The surface we are covering, on a DUF1508 domain-containing protein from a Deltaproteobacteria bacterium, consists of an exposed strand edge, a neighbouring helix rich in aromatic and charged side chains, and the C-terminal tail. Our minibinder has 94 residues and lays its sheet and loops across this surface. All structures and outcomes here are computed, and none has been checked by experiment.

Here is the target: MKVMKTNMEDRSRYRITDSHRNQTFVGELRKDRDTYAWTWKGHIDFTDGHNFEFASQRSFVTAVEAEDYLRRFACARIDNRLSTMQPNRL

And here is the starting binder: MSKYSNYESLTFEAGGFTITILVWPDGAIISYHEKDSKAEVFPPKIKATKESYKEVKKLIKKFVKEAKKIKKGDKKALKKLMKKLTKDIEKVNQ

Predicted starting complex, target first:
């Protein structure tokens, strides 16, 4: 899995680009100036041309946690769309 | 095993929304979206733990039953149920 980050001067906002199962996802993580909580938004570019946009509604305490959950979501969304290898159902 | 593949999931449709719940041993995510290409609103993180996993699954089953009663397009009702599920799961994990 390839990780690419664009850091901001004060690390209050940065971008990641990575891939999962040959699908590319991009995320922008941002620290709110008032609450100091982290949120993210991004998209997945599937190889068939489909684009899936997403944004977090929940704030995270740290950038590390925020990025971890972004990656969890993006990877799971890719798994769901590709359908050929699904994790265990609830 | 990669943590990004070590989860259980449930995806279902209700009220015109596609709803997905993802659960790891140490966390959870609820999300929903409308139609294939529309902009998505991603629900708050839900925490889960090993000790509480069975209780979290019970809460999720209850959420699914209530979510299937949501009238078409009623995003407010869905968000209310998602907020309740989030609070209930967080109580189990405290």
């Amino acid at each position: 899995m390839k990780v690419m980050k664009t850091n901001m001067e004060d690390r209050s906002r940065y971008r990641i680009t990575d891939s999962h199962r040959n699908q590319t996802f991009v995320g922008e993580l941002r620290k709110d100036r008032d609450t100091y909580a982290w949120t993210w938004k991004g998209h997945i570019d599937f190889t068939d041309g489909h684009n899936f946009e997403f944004a977090s509604q929940r704030s995270f305490v740290t950038a590390v946690e925020a990025e971890d959950y972004l990656r969890r979501f993006a990877c799971a969304r890719i798994d769901n769309r590709l359908s050929t290898m699904q994790p265990n159902r609830l | 095993m990669s943590k990004y593949s070590n989860y259980e999931s449930l995806t279902f449709e209700a009220g015109g929304f596609t709803i997905t719940i993802l659960v790891w041993p140490d966390g959870a995510i609820i999300s929903y979206h409308e139609k294939d290409s529309k902009a998505e609103v991603f629900p708050p993180k839900i925490k889960a733990t090993k000790e509480s996993y069975k209780e979290v699954k019970k809460l999720i089953k209850k959420f699914v039953k209530e979510a299937k009663k949501i009238k078409k397009g009623d995003k407010k009702a869905l968000k209310k149920l998602m907020k309740k599920l989030t609070k209930d799961i967080e109580k189990v994990n405290q």

Each trial makes substitutions in the best binder so far, which we call the parent.

## Trial 1: Position 44

We begin with proline 44 to alanine, in the binder's fourth strand, where the proline has no lasting contact with the target. What this does to predicted binding is strengthen it, and the variant becomes the parent.

Ala44 only grazes target Arg58 and Tyr69, but the backbone of binder Pro43 gains a hydrogen bond to that arginine, and binder Ser31 meets target Phe73. Removing the proline ring may let the strand settle more comfortably.

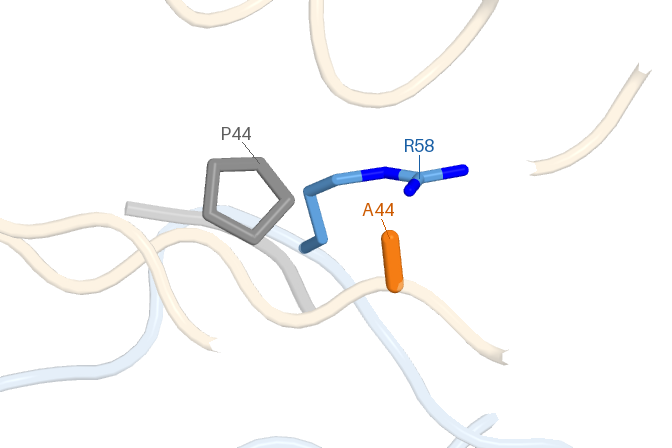
Proline 44 to alanine, with the old binder overlaid on the new pose: old side chain gray, new one orange, target Arg58 blue. These views use one predicted model apiece and draw its polar contacts as dashes; a bond that most other predictions lack is treated as absent in the text.

## Trial 2: Positions 38, 39 and 60

Next come lysine 38 to asparagine, alanine 39 to isoleucine and isoleucine 60 to glutamate. The first two lie along target residues Phe52 to Ala55, while Ile60, in the binder's first helix, touches target Leu90. Set beside the parent, the prediction is worse.

Ile39 reaches target Phe73 and Arg77, but Asn38 keeps only target Glu53, and Leu90 loses several binder partners, including position 60. A charge may disrupt that hydrophobic cluster, though we cannot separate the substitutions.

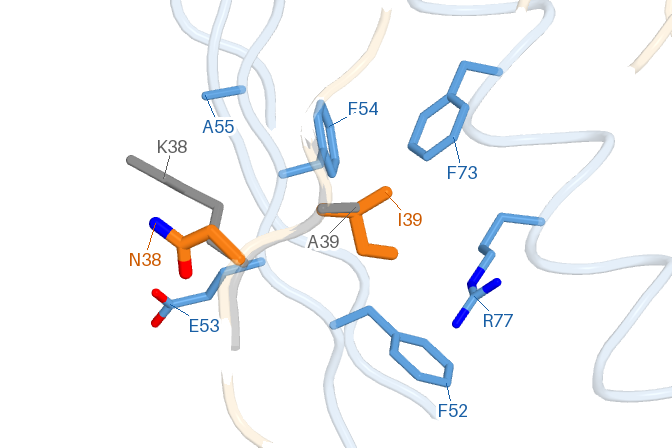
Alanine 39 to isoleucine and lysine 38 to asparagine, with target Phe52 to Ala55, Phe73 and Arg77.

## Trial 3: Position 37

Serine 37 to glycine alters a loop residue with no stable target partner in this parent. Judged against the parent, it confers essentially no change in predicted binding. Gly37 merely brushes target Glu53, so there was probably little to lose.

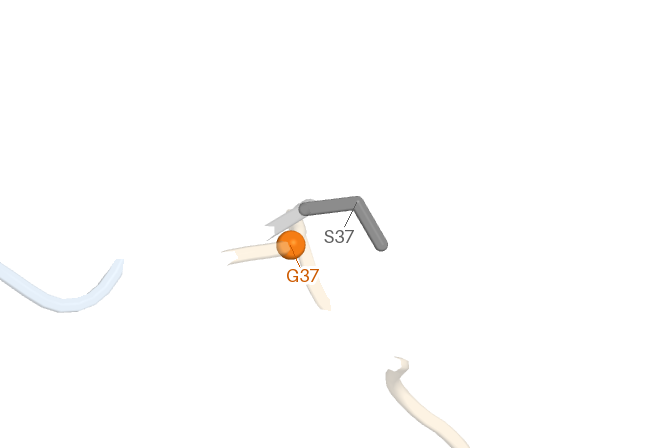
Serine 37 to glycine, with no target residue near enough to draw.

## Trial 4: Position 86

Threonine 86 to alanine shortens a side chain in the second helix that rests against target Arg58. Binding-wise, the variant is predicted to be unchanged. Alanine still reaches the arginine, suggesting that the hydroxyl is dispensable.

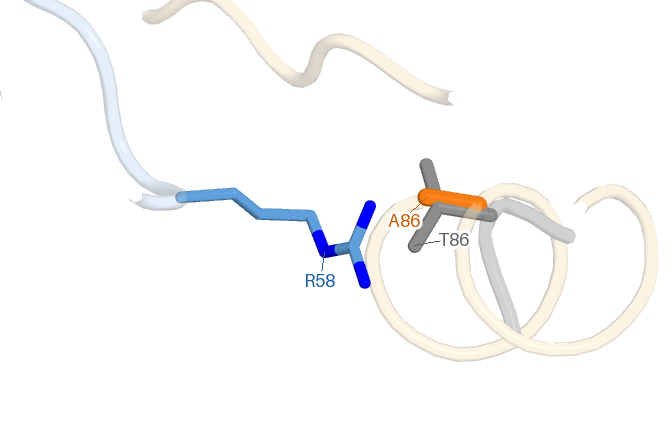
Threonine 86 to alanine, beside target Arg58.

## Trial 5: Position 42

Phenylalanine 42 to tyrosine adds a hydroxyl to a fourth-strand ring lying against target Gln57. What this does to modelled binding is leave it about as it is. Tyr42 keeps that contact and adds target Arg58, with no evident benefit.

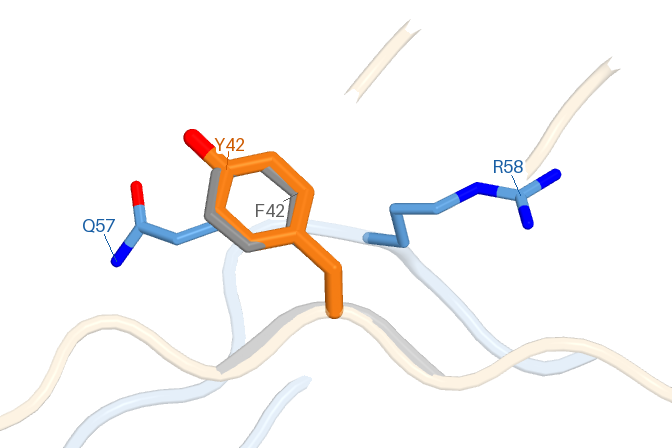
Phenylalanine 42 to tyrosine, with target Gln57 and Arg58.

## Trial 6: Positions 29, 41 and 42

Now take isoleucine 29 to aspartate, valine 41 to leucine and phenylalanine 42 to leucine. Ile29, in the third strand, touches target Tyr69, Arg72 and Phe73. Val41 nestles among target Trp40, Ala55 and Phe73, and Phe42 meets target Gln57. The computed comparison with the parent comes out far worse.

Both leucines preserve the old contacts, whereas Asp29 only skims Phe73. A carboxylate is plausibly a poor cover for this aromatic patch, but the larger residue at 41 may contribute too.

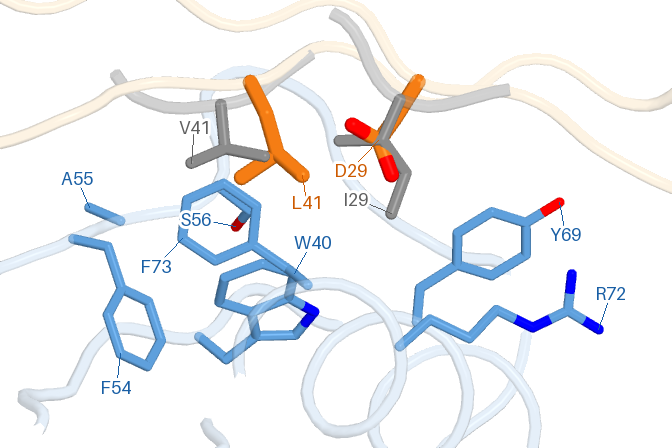
Valine 41 to leucine and isoleucine 29 to aspartate, with target residues including Trp40, Tyr69, Arg72 and Phe73.

## Trial 7: Positions 4, 8 and 10

Near the binder's N-terminus, we have tyrosine 4 to leucine, glutamate 8 to tryptophan and leucine 10 to valine. Tyr4 hydrogen-bonds to target Asp68 and lies over Arg71, Arg72 and Cys75 on the same helix; the other two touch target Leu90. Judged against the parent, the set confers diminished predicted binding.

Leu4 retains only Cys75, while Trp8, Val10 and binder Ile21 and Val23 all lose Leu90. Thinner coverage of both helix and tail is a likely cause.

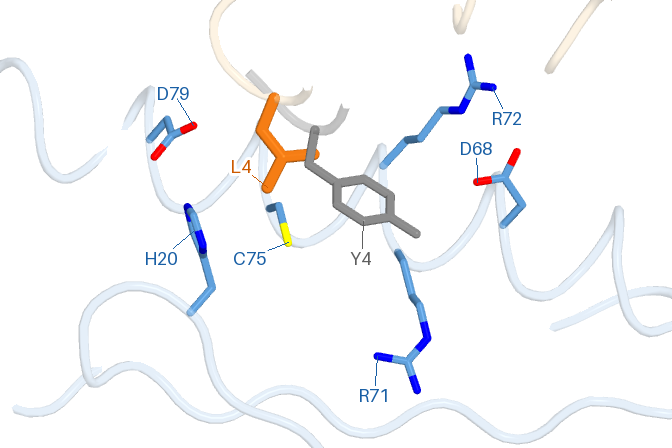
Tyrosine 4 to leucine, with target residues including Asp68, Arg71, Arg72 and Cys75.

## Trial 8: Positions 10, 41 and 43

This trial combines leucine 10 to serine, valine 41 to tryptophan and proline 43 to lysine. Leu10 touches target Leu90, Val41 pairs its backbone with target Ala55 and Gln57, and Pro43 sits against target Arg58, Phe60 and Tyr69. Binding-wise, the variant is predicted to be severely impaired.

Ser10 still meets Leu90, and Lys43 gains a salt bridge to target Glu65, but Trp41 loses the backbone pairing and its contact with target Phe73. The bulky indole may pry the strands apart, although it is not tested alone.

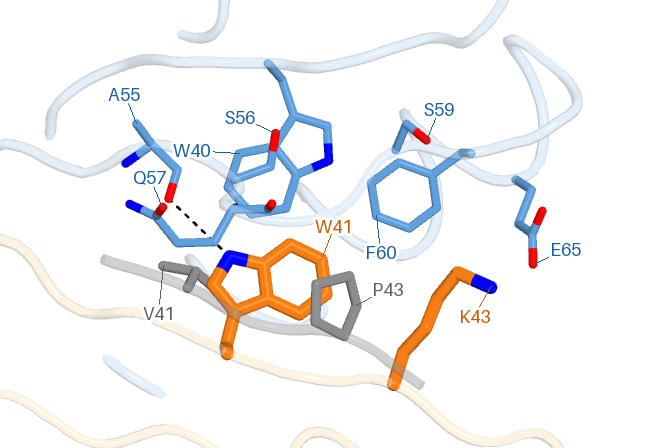
Valine 41 to tryptophan and proline 43 to lysine, with target residues including Trp40, Ala55, Phe60 and Glu65.

## Trial 9: Positions 30, 83 and 87

Here we have isoleucine 30 to asparagine in the third strand, with lysine 83 to glutamate and lysine 87 to glutamate in the second helix. None of the old residues consistently touches the target. What the set does to predicted binding is strengthen it, and all three substitutions enter the parent.

Asn30 hydrogen-bonds to the backbone of target Tyr69. Binder Ala28 and Tyr32 gain contacts on that helix, while binder Tyr4 and Asp26 lose hydrogen bonds. Glu87 grazes target Arg58, and Glu83 stays clear. The new bond may help, as may extra negative charge near an arginine-rich surface; we cannot divide the credit.

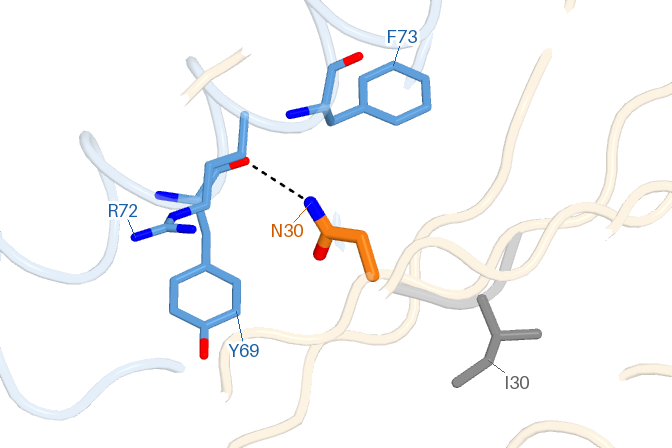
Isoleucine 30 to asparagine, with the old binder overlaid on the new pose, beside target Tyr69, Arg72 and Phe73.

## Trial 10: Position 8

Glutamate 8 to phenylalanine replaces a first-strand residue touching target Leu90. Variant and parent come out equivalent in the prediction. Phe8 finds no steady partner, and binder Ser9, Leu10 and Ile21 lose interactions with Leu90. Binder Tyr4 regains its hydrogen bond to target Asp68, which may compensate.

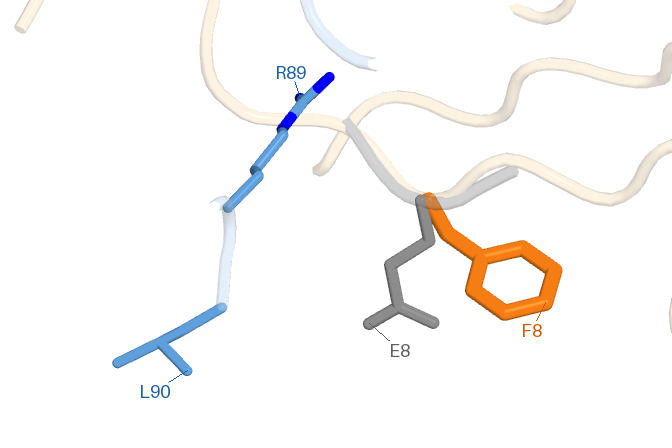
Glutamate 8 to phenylalanine, near target Arg89 and Leu90.

## Trial 11: Position 79

Lysine 79 to histidine changes a second-helix residue that just reaches target Gln57. Judged against the parent, it confers no appreciable change in expected binding. Histidine makes the same glancing contact, as we might expect at a peripheral position.

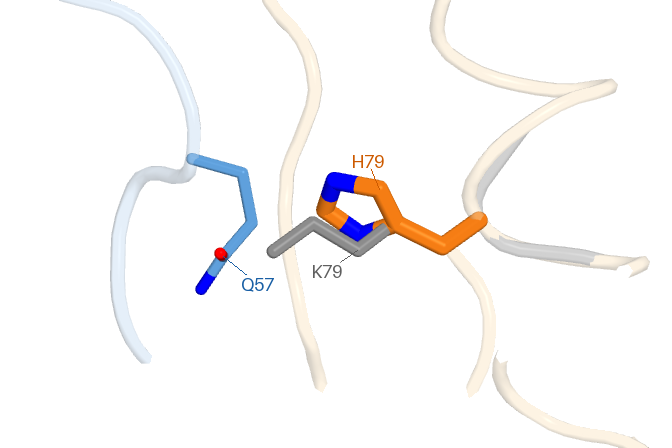
Lysine 79 to histidine, near target Gln57.

## Trial 12: Positions 9, 34 and 43

Consider serine 9 to tyrosine, glutamate 34 to glutamine and proline 43 to tyrosine. Ser9 pairs its backbone with target Leu90, Glu34 forms a salt bridge with target Arg77, and Pro43 touches target Arg58, Phe60 and Tyr69. Binding-wise, the variant is predicted to be impaired.

Tyr9 trades its pairing for contacts with target Met85, Gln86 and Asn88. Gln34 holds Arg77 by a hydrogen bond instead, Tyr43 loses Arg58, and binder Asn30 loses its bond to Tyr69. Any of these losses could outweigh the added packing.

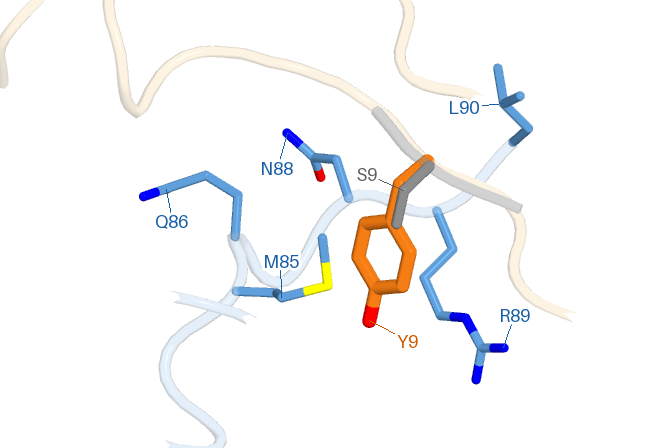
Serine 9 to tyrosine, with target residues including Met85, Gln86, Asn88 and Leu90.

## Trial 13: Position 37

We return to the loop with serine 37 to isoleucine. In the current parent, this serine hydrogen-bonds to target His50, touches target Phe52 and pairs its backbone with target Glu53. What the substitution does to predicted binding is weaken it.

Only the backbone pairing survives. Isoleucine branches right beside the backbone, which may fit this loop poorly.

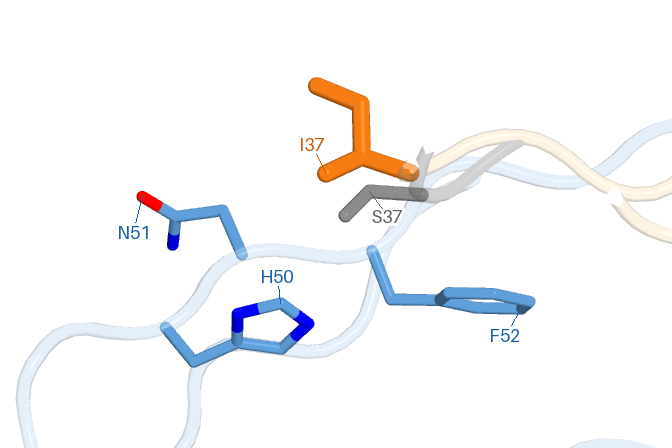
Serine 37 to isoleucine, with target His50, Asn51 and Phe52.

## Trial 14: Positions 22, 41 and 90

Next are leucine 22 to glutamine, valine 41 to methionine and glutamate 90 to threonine. Leu22, in the second strand, covers target Ala76; Val41 contacts target Trp40, Ala55 and Phe73; and Glu90 brushes target Arg58. Compared with the parent, the computed result is far worse.

Met41 keeps its backbone pairing, but its side chain leaves Ala55 and Phe73 for target Tyr69. Gln22 scarcely reaches Ala76, Thr90 has no steady contact, and binder Asn30 loses its hydrogen bond. Poorer hydrophobic fit at 22, 41 or both seems likely.

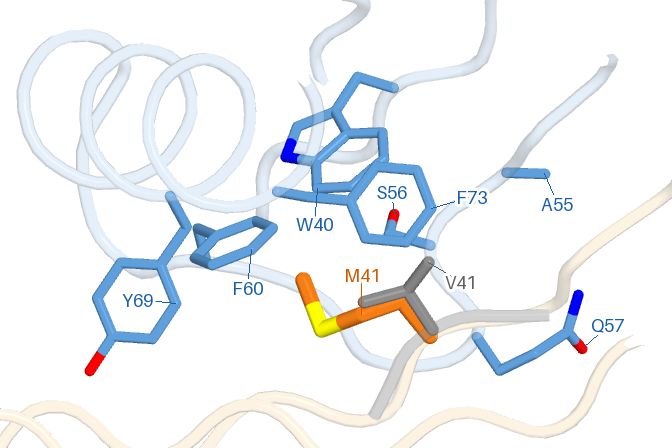
Valine 41 to methionine, with target residues including Trp40, Ala55, Tyr69 and Phe73.

## Trial 15: Positions 24, 37 and 79

This set is tryptophan 24 to phenylalanine, serine 37 to glycine and lysine 79 to arginine. Trp24 leans on target Arg72, Ser37 engages target His50, Phe52 and Glu53, and Lys79 grazes target Gln57. Judged against the parent, the set confers about the same predicted binding.

Phe24 still covers Arg72, and Arg79 has no lasting partner. Gly37 keeps only the backbone pairing, just as isoleucine did, so losing the serine's contacts probably does not by itself explain trial 13.

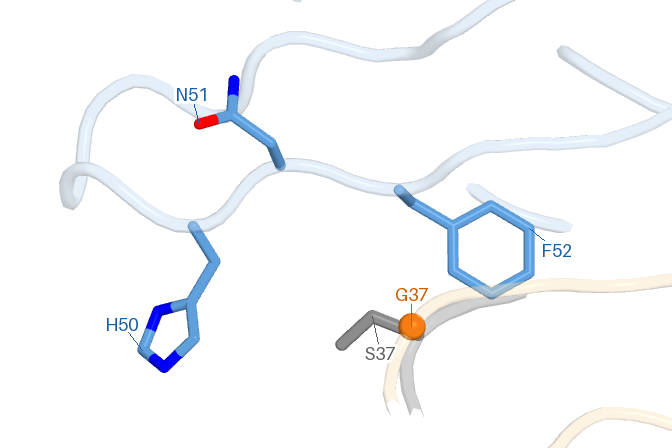
Serine 37 to glycine, with target His50, Asn51 and Phe52.

## Trial 16: Position 37

Serine 37 to leucine again removes the hydroxyl that bonds to target His50. Binding-wise, the variant is predicted to be unchanged. Leu37 rests against target His50 and Phe52 and preserves the backbone pairing. Leucine branches farther out than isoleucine, which suggests that shape matters more here than polarity.

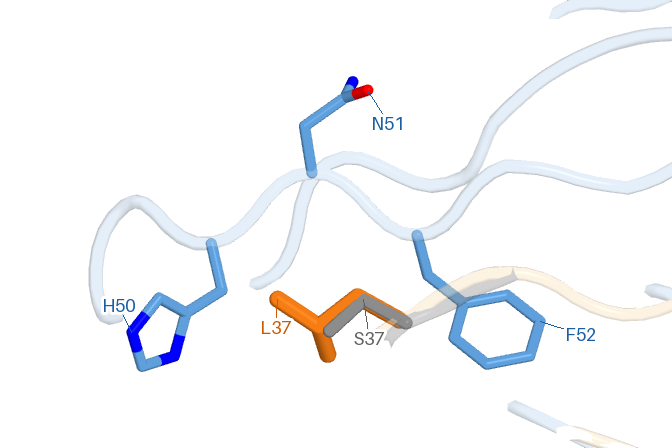
Serine 37 to leucine, with target His50, Asn51 and Phe52.

## What the predictions favor

The best design overall comes from trial 9, and its predicted binding is far better than that of the start, with a confidently modelled interface. It carries proline 44 to alanine, isoleucine 30 to asparagine, lysine 83 to glutamate and lysine 87 to glutamate.

Here is its sequence: MSKYSNYESLTFEAGGFTITILVWPDGAINSYHEKDSKAEVFPAKIKATKESYKEVKKLIKKFVKEAKKIKKGDKKALKKLMEKLTEDIEKVNQ

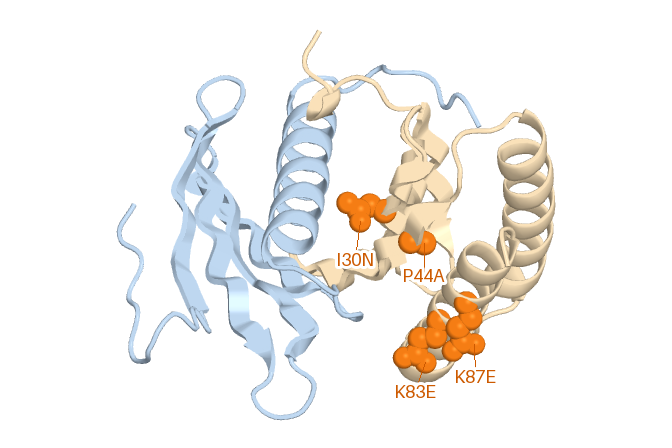
The whole final complex, with the target pale blue, the binder pale orange and side chains that differ from the start as orange spheres.

So what does this target want? Along its strand edge, the predictions favor backbone pairing from binder positions 37, 39 and 41, with a compact valine at 41 against target Trp40, Ala55 and Phe73. Every design with a larger residue there fares far worse, though each also carries other substitutions. The same caution applies to keeping binder Pro43. At 44, alanine is favored over proline on its own evidence.

Across the target helix, the favored design has hydrophobic Leu22 on target Ala76, aromatic rings at 4 and 24 against target Arg72, and Tyr32 on target Phe73. Binder Asn30 supplies a hydrogen bond, while acidic Asp26 and Glu34 pair with target Arg72 and Arg77. At the tail, binder Leu10, Ile21 and Val23 surround target Leu90, although some of that packing can be lost without a predicted cost.

There is room for variation at binder positions 8, 42, 79 and 86. The predictions argue against isoleucine at 37 and, less certainly because the substitutions come in groups, against extra bulk at 41 or replacing the hydrophobic residues at 22, 29 and 60 with polar or charged ones.